The target is a bacterial protein containing a DUF4440 domain, and the sequence used here may be only part of the full protein. Its binding site spans strands, helices and loops, with a mix of charged and hydrophobic side chains.

Target sequence: MWPAGEKSPLLTTMPRMEDDLVDTLRRLEVELHHPGVRLDEARLQALLHADFHEVGRSGRAYDRPTILRFLAEQGRRDEGPPSVEPDQFAVRPLGPSAALLTYRAAHRQPDGSLTRHTLRSSVWVREGEAWQMLYHQGTAAETSW

The starting design is a 70-residue, three-helix minibinder: SAERAERRRLARQLNAVVDEIYDSRGYRKGVSPEARRVLQAAIFPDRLTLEEMREAIDYLRAYRDRLFAQ

In silico complex, binder last:
Amino acid sequence: MWPAGEKSPLLTTMPRMEDDLVDTLRRLEVELHHPGVRLDEARLQALLHADFHEVGRSGRAYDRPTILRFLAEQGRRDEGPPSVEPDQFAVRPLGPSAALLTYRAAHRQPDGSLTRHTLRSSVWVREGEAWQMLYHQGTAAETSW
Amino acid sequence: SAERAERRRLARQLNAVVDEIYDSRGYRKGVSPEARRVLQAAIFPDRLTLEEMREAIDYLRAYRDRLFAQ
């Protein structure tokens, strides 16, 4: 164990559980919504819970088959503008097998400006070692960045 | 004024259809150059005349319907 009176590596790494969780879910979220290469259908189906649905920034609700189709048609584009830039990811555990992931996102235009500022949330649930997105919602941001 | 009220009404309609198209990830599915140009103009409605907004709304609603029908 560590010298008396100093923070142990275990104490130094305790915030890491949430940091590890946010990094894990951020990577899955980015893989699902912002792939640089088209995901295969098996991977898309593995990442979306059977009861998944989404409410878009439009206020419309979409079921799992519809979102799977939208994501499958989300493909690699040359230059593909605008690019989507998410940041400020935060996680809140909702229990041992569920978490809320929140972040913001905007579209980077070719002239360098940002548009479509959106606040986003996802509920991720875990069964065993596998995380699946149960719910996603986007809301138009009142303020821009 | 009646003109300002009409502009606000059209801007709400334009924003709604733009948001639906982006929900469908339509900008990532190889959007045609024409659709891309109209979408790009539509995200800045203050730069459009009322007639241009009406034309963009009509165009984008038809485009949205095609995307959702797939």
């Amino acid at each position: 164990m560590w010298p008396a009176g100093e923070k142990s590596p275990l104490l130094t790494t305790m915030p890491r559980m949430e940091d590890d969780l946010v990094d894990t879910l951020r990577r899955l979220e980015v893989e699902l919504h912002h792939p640089g290469v088209r995901l295969d259908e098996a991977r898309l189906q593995a990442l979306l819970h059977a009861d998944f649905h989404e409410v878009g920034r439009s206020g419309r609700a979409y079921d799992r088959p519809t979102i799977l189709r939208f994501l499958a048609e989300q493909g690699r584009r040359d230059e593909g503008p605008p690019s989507v830039e998410p940041d400020q990811f935060a996680v809140r555990p909702l229990g041992p097998s569920a978490a809320l992931l929140t972040y913001r996102a905007a579209h980077r235009q070719p002239d360098g400006s940002l548009t479509r500022h959106t606040l986003r949330s996802s509920v991720w649930v875990r069964e065993g070692e596998a995380w699946q997105m149960l719910y996603h919602q986007g809301t138009a941001a009142e303020t821009s960045w | 004024s009646a003109e300002r009220a009409e502009r606000r009404r059209l801007a709400r309609q334009l924003n709604a259809v733009v948001d639906e198209i982006y929900d469908s990830r339509g900008y990532r599915k190889g959007v045609s150059p024409e659709a891309r140009r109209v979408l790009q103009a539509a995200i800045f409605p203050d730069r459009l005349t009322l007639e241009e907004m009406r034309e963009a709304i009509d165009y984008l609603r038809a485009y949205r319907d095609r995307l959702f029908a797939q």

At the outset, the binder's first helix lies against target R57, S58, R60 and Y62. The following loop reaches target H33, E54 and Q74, the second helix meets target Q109 and T115, and the third ends beside target R69.

Structures and outcomes alike are computed by a model, not measured in the lab. Each trial changes binder residues in the parent sequence, meaning the best design so far, and is compared with it.

Trial 1 makes S24L/G26F, and predicted affinity increases. At the end of the first helix, serine 24 touches target F70, while leucine reaches both F70 and Y62. A larger hydrophobic side chain plausibly suits these two aromatic rings. Loop position 26 makes no steady contact before or after, though replacing glycine could restrict the loop, so the credit cannot be divided. Both changes are kept.

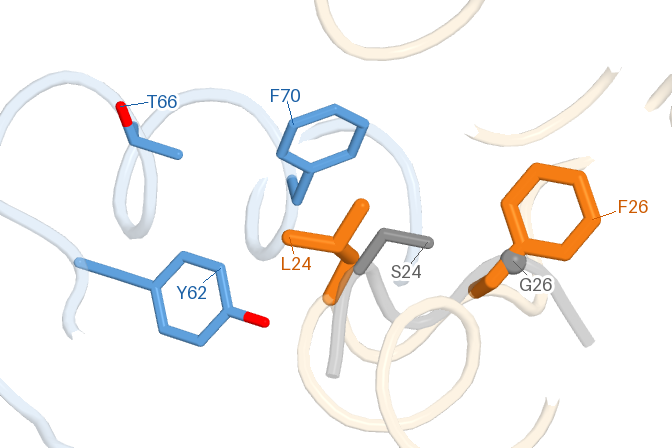
S24L/G26F near target Y62, T66 and F70, with old side chains in gray, new ones in orange and target residues in blue. Dashes in these pictures mark polar contacts in a single prediction; only those that persist from model to model count as bonds in the text.

Trial 2, R25Y/I43A/Y63F, ranks better. Loop residue 25 gives up its salt bridge to target E54, alanine 43 only grazes target Q109 where isoleucine packed, and position 63 stays off the interface. The explanation may lie in a shift of the pose, which brings binder F26 onto target H33 and binder Y27 onto target I67. All three changes join the parent sequence.

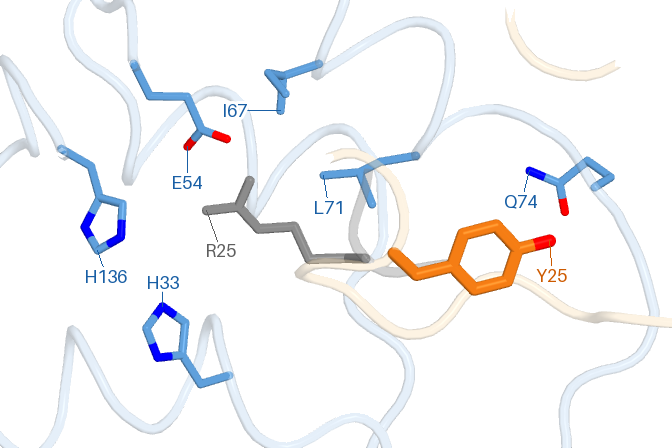
R25Y among target H33, E54, I67, L71, Q74 and H136.

With E20D/D23A/R36L in trial 3, predicted affinity decreases sharply. Binder D23, in the first helix, hydrogen-bonds to target S58, Y62 and the backbone of R57. Alanine has no polar group to do this and keeps only a contact with Y62. Meanwhile, aspartate 20 preserves the salt bridge to target R60, and leucine 36 meets target E79. The lost hydrogen bonds are the likeliest cause, and the parent sequence stays.

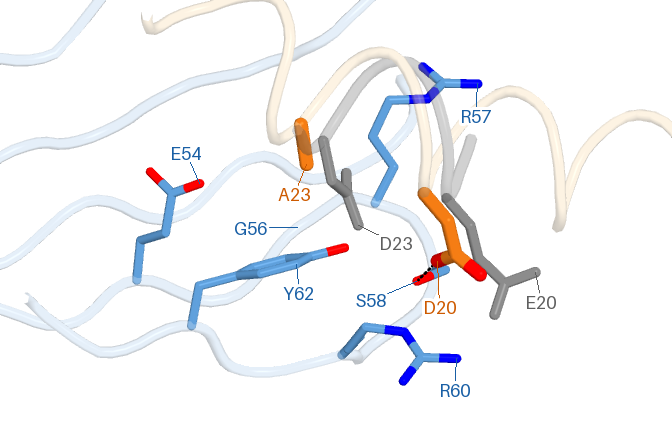
D23A and E20D beside target G56, R57, S58, R60 and Y62.

Trial 4 tries D19P/E20D/L24F, which ranks far worse and is dropped. The model cannot place this variant reliably, so only the old contacts offer clues. Binder D19 forms salt bridges with target R57 and R116, and proline both removes that charge and tends to disrupt a helix. Phenylalanine 24 might also crowd the space leucine fills against target Y62 and F70.

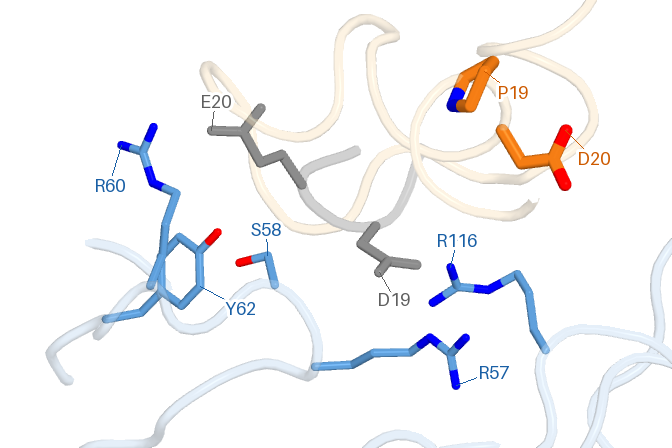
D19P and E20D, laid onto the parent's pose, near target R57, S58, R60 and R116.

In trial 5, D23P/Q70T makes the design far less likely to bind, by the model. No dependable pose emerges. Proline cannot supply the hydrogen bonds of binder D23 and may distort the first helix. That seems more costly than replacing the terminal glutamine, which bonds to target R69 through its backbone. Neither change is kept.

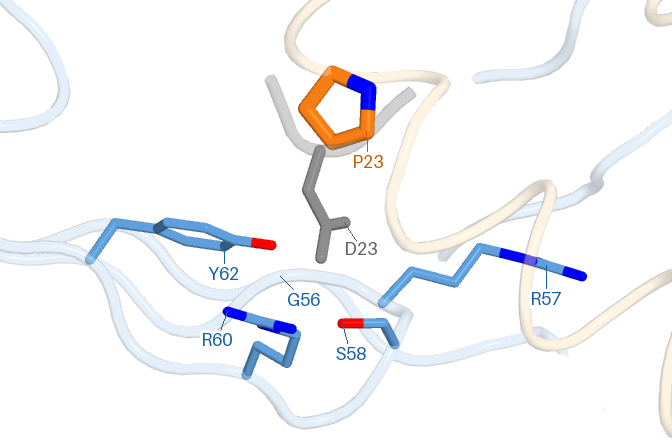
D23P, laid onto the parent's pose, with target G56, R57, S58 and Y62.

Trial 6 pairs R36L/F68I and ranks worse. In the second helix, leucine 36 rests against target P81 and P82, where arginine only brushed P81. In the third, however, isoleucine 68 loses the phenylalanine's packing with target R60, Y62 and F70, making just a backbone hydrogen bond to target R69. The pose also shifts. Losing the ring probably outweighs the new proline contacts, and the pair is discarded.

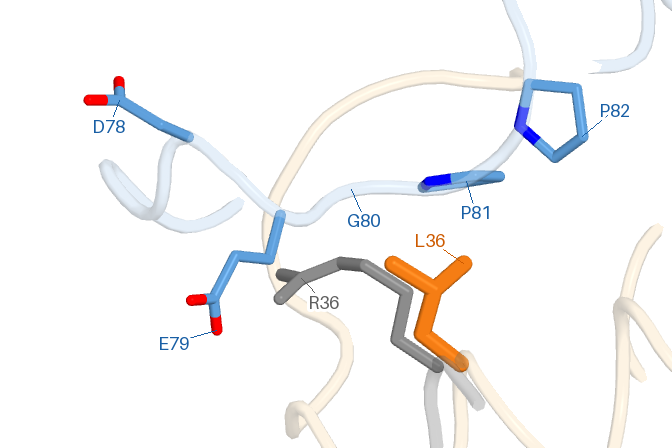
R36L beside the target loop from D78 to P82.

Trial 7 introduces D19N/F26V, and predicted affinity decreases. Asparagine 19 still hydrogen-bonds to target R57 and R116, but a neutral amide cannot form salt bridges. Valine 26 loses the phenylalanine's contacts with target H33 and H136 and merely skims target P35. Either the missing charge or the missing ring could account for the result, which leaves the parent sequence in place.

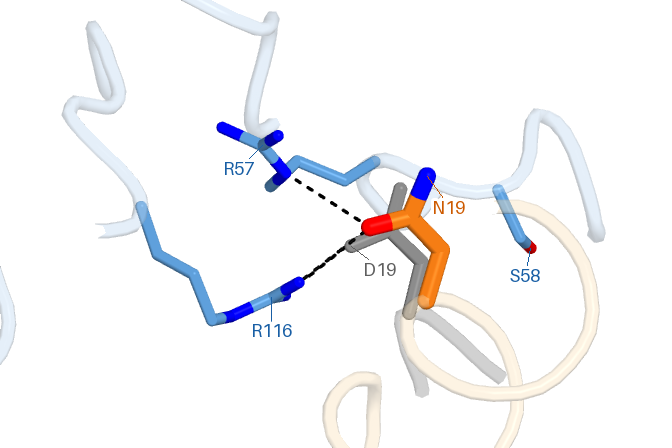
D19N facing target R57, S58 and R116.

D19A/A43V/F44Y, in trial 8, ranks far worse and is set aside. The pose is too uncertain to read contacts from. Alanine 19 can offer target R57 and R116 neither charge nor side-chain hydrogen bonds, which would fit a steeper fall than with asparagine. Added bulk at binder positions 43 and 44, near target Q109 and T115, may contribute too.

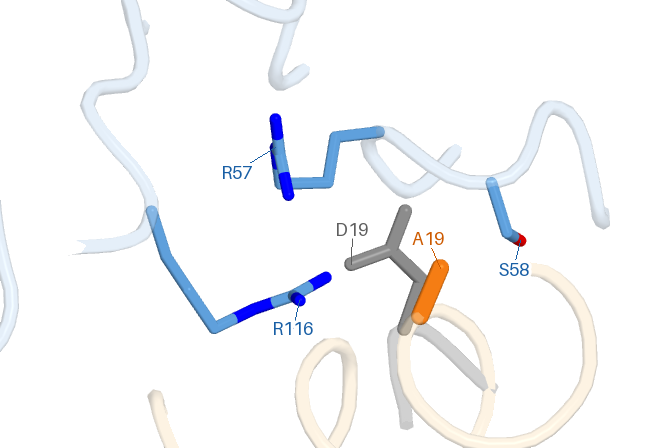
D19A with target R57, S58 and R116.

Trial 9 makes F44L/F68N, and the model finds the design less likely to bind. Binder F44, in the loop after the second helix, lies against target Q109 and T115, whereas leucine makes only glancing contacts in that area. Small, polar asparagine 68 leaves the patch at target R60, Y62 and F70 altogether. Reduced packing at either site is a reasonable explanation, and both phenylalanines stay.

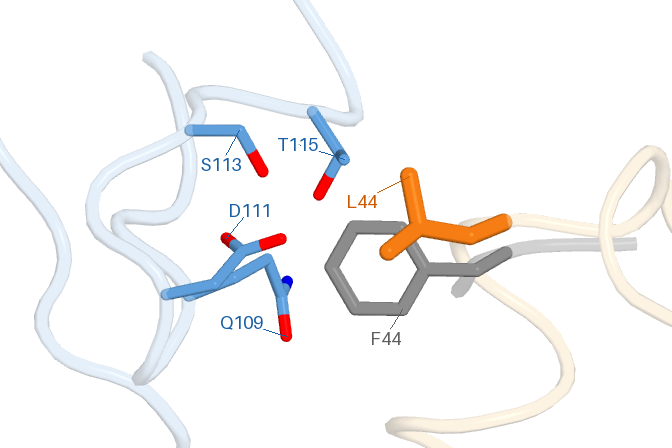
F44L near target Q109, D111, S113 and T115.

Trial 10, F26L/K29E/F68W, ranks about the same. Leucine 26 lets go of target H33 and H136. Loop residue 29 moves from target F70, E73 and R77 to G75 and the backbone of R76. Tryptophan 68 keeps a ring against target Y62 and adds T66. With new backbone hydrogen bonds elsewhere, gains may be offsetting losses. The parent sequence is unchanged.

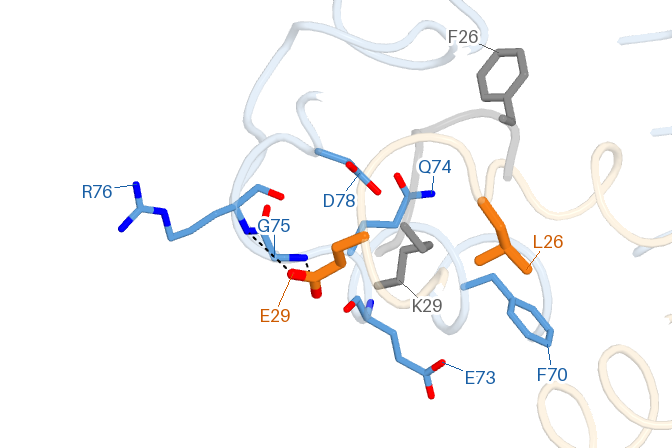
K29E and F26L, with the old binder laid onto the new pose, near target F70, E73, Q74, G75 and R76.

With E20M/A43G/R47S in trial 11, predicted affinity decreases steeply. Methionine 20 still touches target R60 but cannot pair with its charge, and serine 47, in the second loop, loses the arginine's salt bridge to target D111. Glycine 43 gives up little contact, though it could loosen the second helix. Removing two salt bridges at once is a plausible cause, and the changes are dropped.

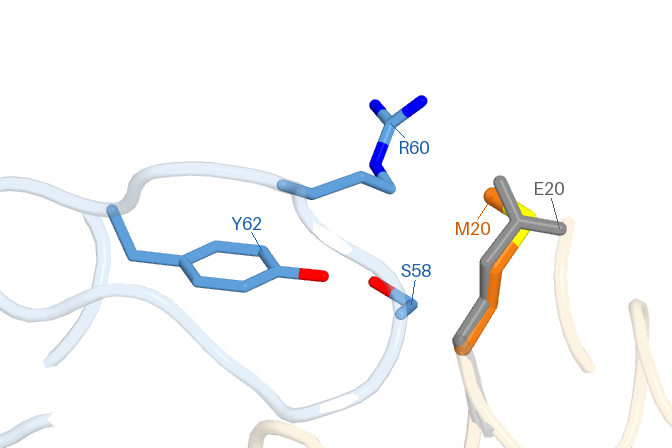
E20M beside target S58, R60 and Y62.

Trial 12 tests L24K/L67Y, which ranks worse. Lysine 24 gains a salt bridge to target E73 but loses target Y62. In the third helix, tyrosine 67 gives up the leucine's contact with target F70, and neighboring binder F68 comes away from target R60 and Y62. A new charge pair apparently does not repay the thinning of this hydrophobic cluster, so both leucines remain.

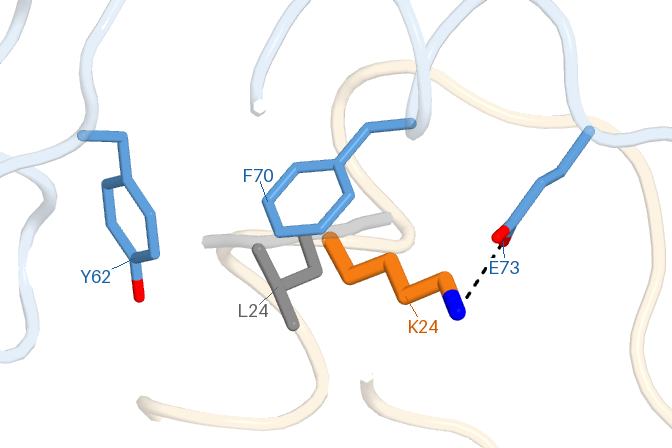
L24K with target Y62, F70 and E73.

In trial 13, V18M/Q40N/L67F is far less likely to bind, by the model, and is not kept. Positions 18 and 40 hardly reach the target before or after, and phenylalanine 67 sits against target F70 as leucine did. Elsewhere, binder E20 loses its packing with target R60 while binder F26 gains target V84. These modest differences do not explain so large a drop.

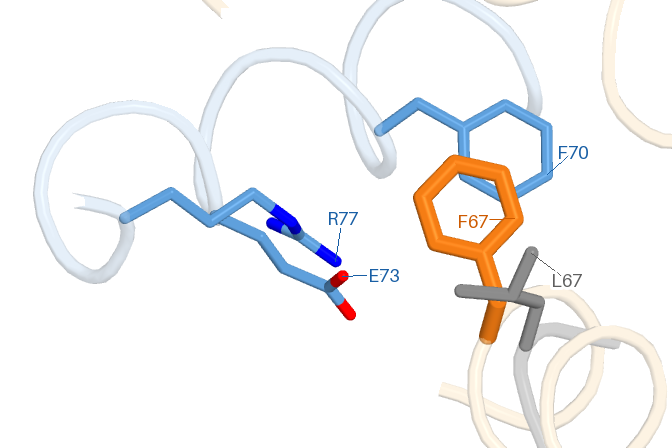
L67F near target F70, E73 and R77.

Trial 14 makes E20R/Y27Q, and the design ranks far worse, with no trustworthy pose. Arginine 20 would put a positive charge beside target R60, replacing attraction with repulsion. Binder Y27 nestles among target L32, L44, I67 and L71, a hydrophobic pocket that polar glutamine should fill poorly. Either change could be responsible, and neither is carried forward.

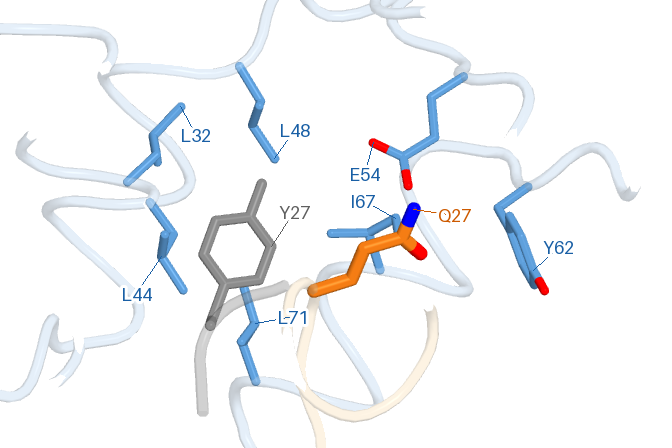
Y27Q, laid onto the parent's pose, among target L32, L44, I67 and L71.

Trial 15 brings R28W/F44H, and predicted affinity increases. In the first loop, arginine 28 touches target P35, whereas tryptophan spans target F70 and P82, both good partners for a broad ring. Binder Y25 gains target V84, and binder D23 adds a hydrogen bond to the backbone of target S58, although binder E20 and F68 lose their packing with target R60. Histidine 44 touches target Q109 and T115 more lightly than phenylalanine did. The contacts hint at the tryptophan, but it is not tested alone. Both changes enter the parent sequence.

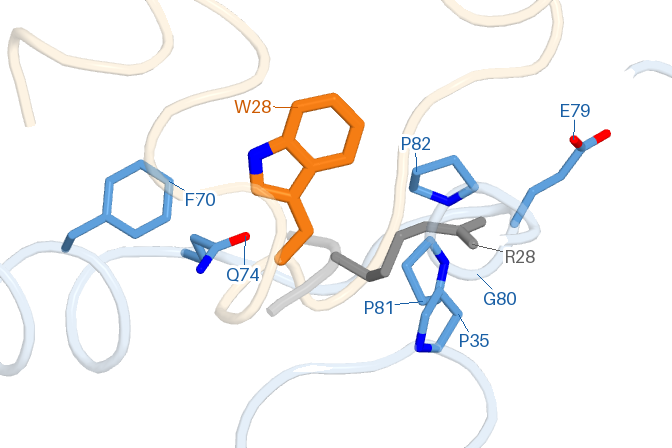
R28W with target P35, F70, Q74 and the loop from E79 to P82.

Trial 16, D19E/G30E/R47S, ranks far worse. Glutamate 19 keeps the salt bridges to target R57 and R116, but serine 47 loses the one to target D111. Position 30 has only faint contacts either way. The pose shifts, taking binder Y22 off target P82 and H107, and binder Y25 off target V84. A longer acid or the loss of a flexible loop glycine might force that movement. The variant is discarded.

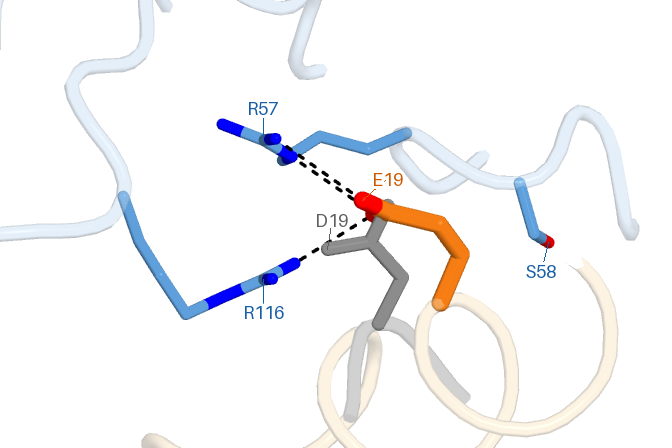
D19E beside target R57, S58 and R116.

With P33V/L67Y in trial 17, predicted affinity is essentially unchanged. Valine 33, early in the second helix, touches target E79 just as proline did. Tyrosine 67 trades target F70 for R77, and binder F68 loses target Y62, while binder V31 gains a backbone hydrogen bond with target D78. These exchanges seem to balance, and the parent sequence stands.

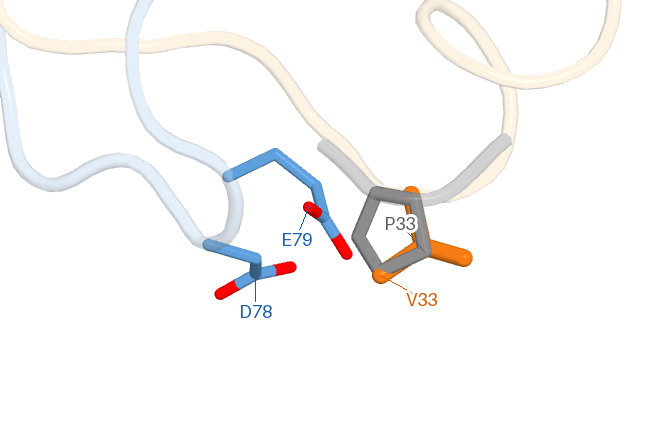
P33V next to target D78 and E79.

The best design is the one from trial 15. It carries S24L/R25Y/G26F/R28W/I43A/F44H/Y63F, ranks far better than the start, and has a confidently predicted interface.

Final sequence: SAERAERRRLARQLNAVVDEIYDLYFYWKGVSPEARRVLQAAAHPDRLTLEEMREAIDYLRAFRDRLFAQ

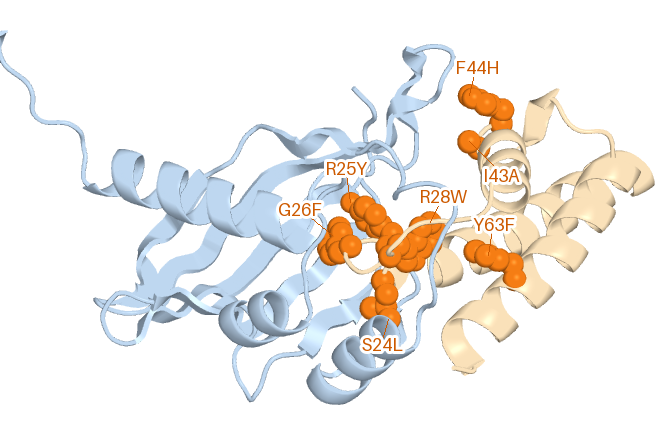
The final complex, with the target in pale blue, the binder in pale orange and side chains that differ from the start as orange spheres.

For this target, the predictions favor two short acids on the binder's first helix: D19 to pair with target R57 and R116, and D23 to hydrogen-bond with target S58, Y62 and the nearby backbone. Every variant replacing either ranks worse, though always alongside other changes. Binder R47, opposite target D111, also looks worth keeping. So does binder E20, since all variants changing it fare badly, even though it is not among the final contacts.

The predictions also favor an aromatic loop after that helix. Binder Y25 lies on target P82 and V84, F26 on target H33, R120 and H136, Y27 on target L44, E54, I67 and F70, and W28 on target F70 and P82. Hydrophobic side chains at binder positions 24, 67 and 68 cover target Y62 and F70, preferably with leucine at 24 and a ring at 68. Binder positions 33 and 44 appear more forgiving.

The changes to avoid, by the model, are prolines in the contact stretch of the first helix, neutralized or reversed charges facing the target's arginines, and polar replacements at positions 24, 27 and 68 that give up hydrophobic packing.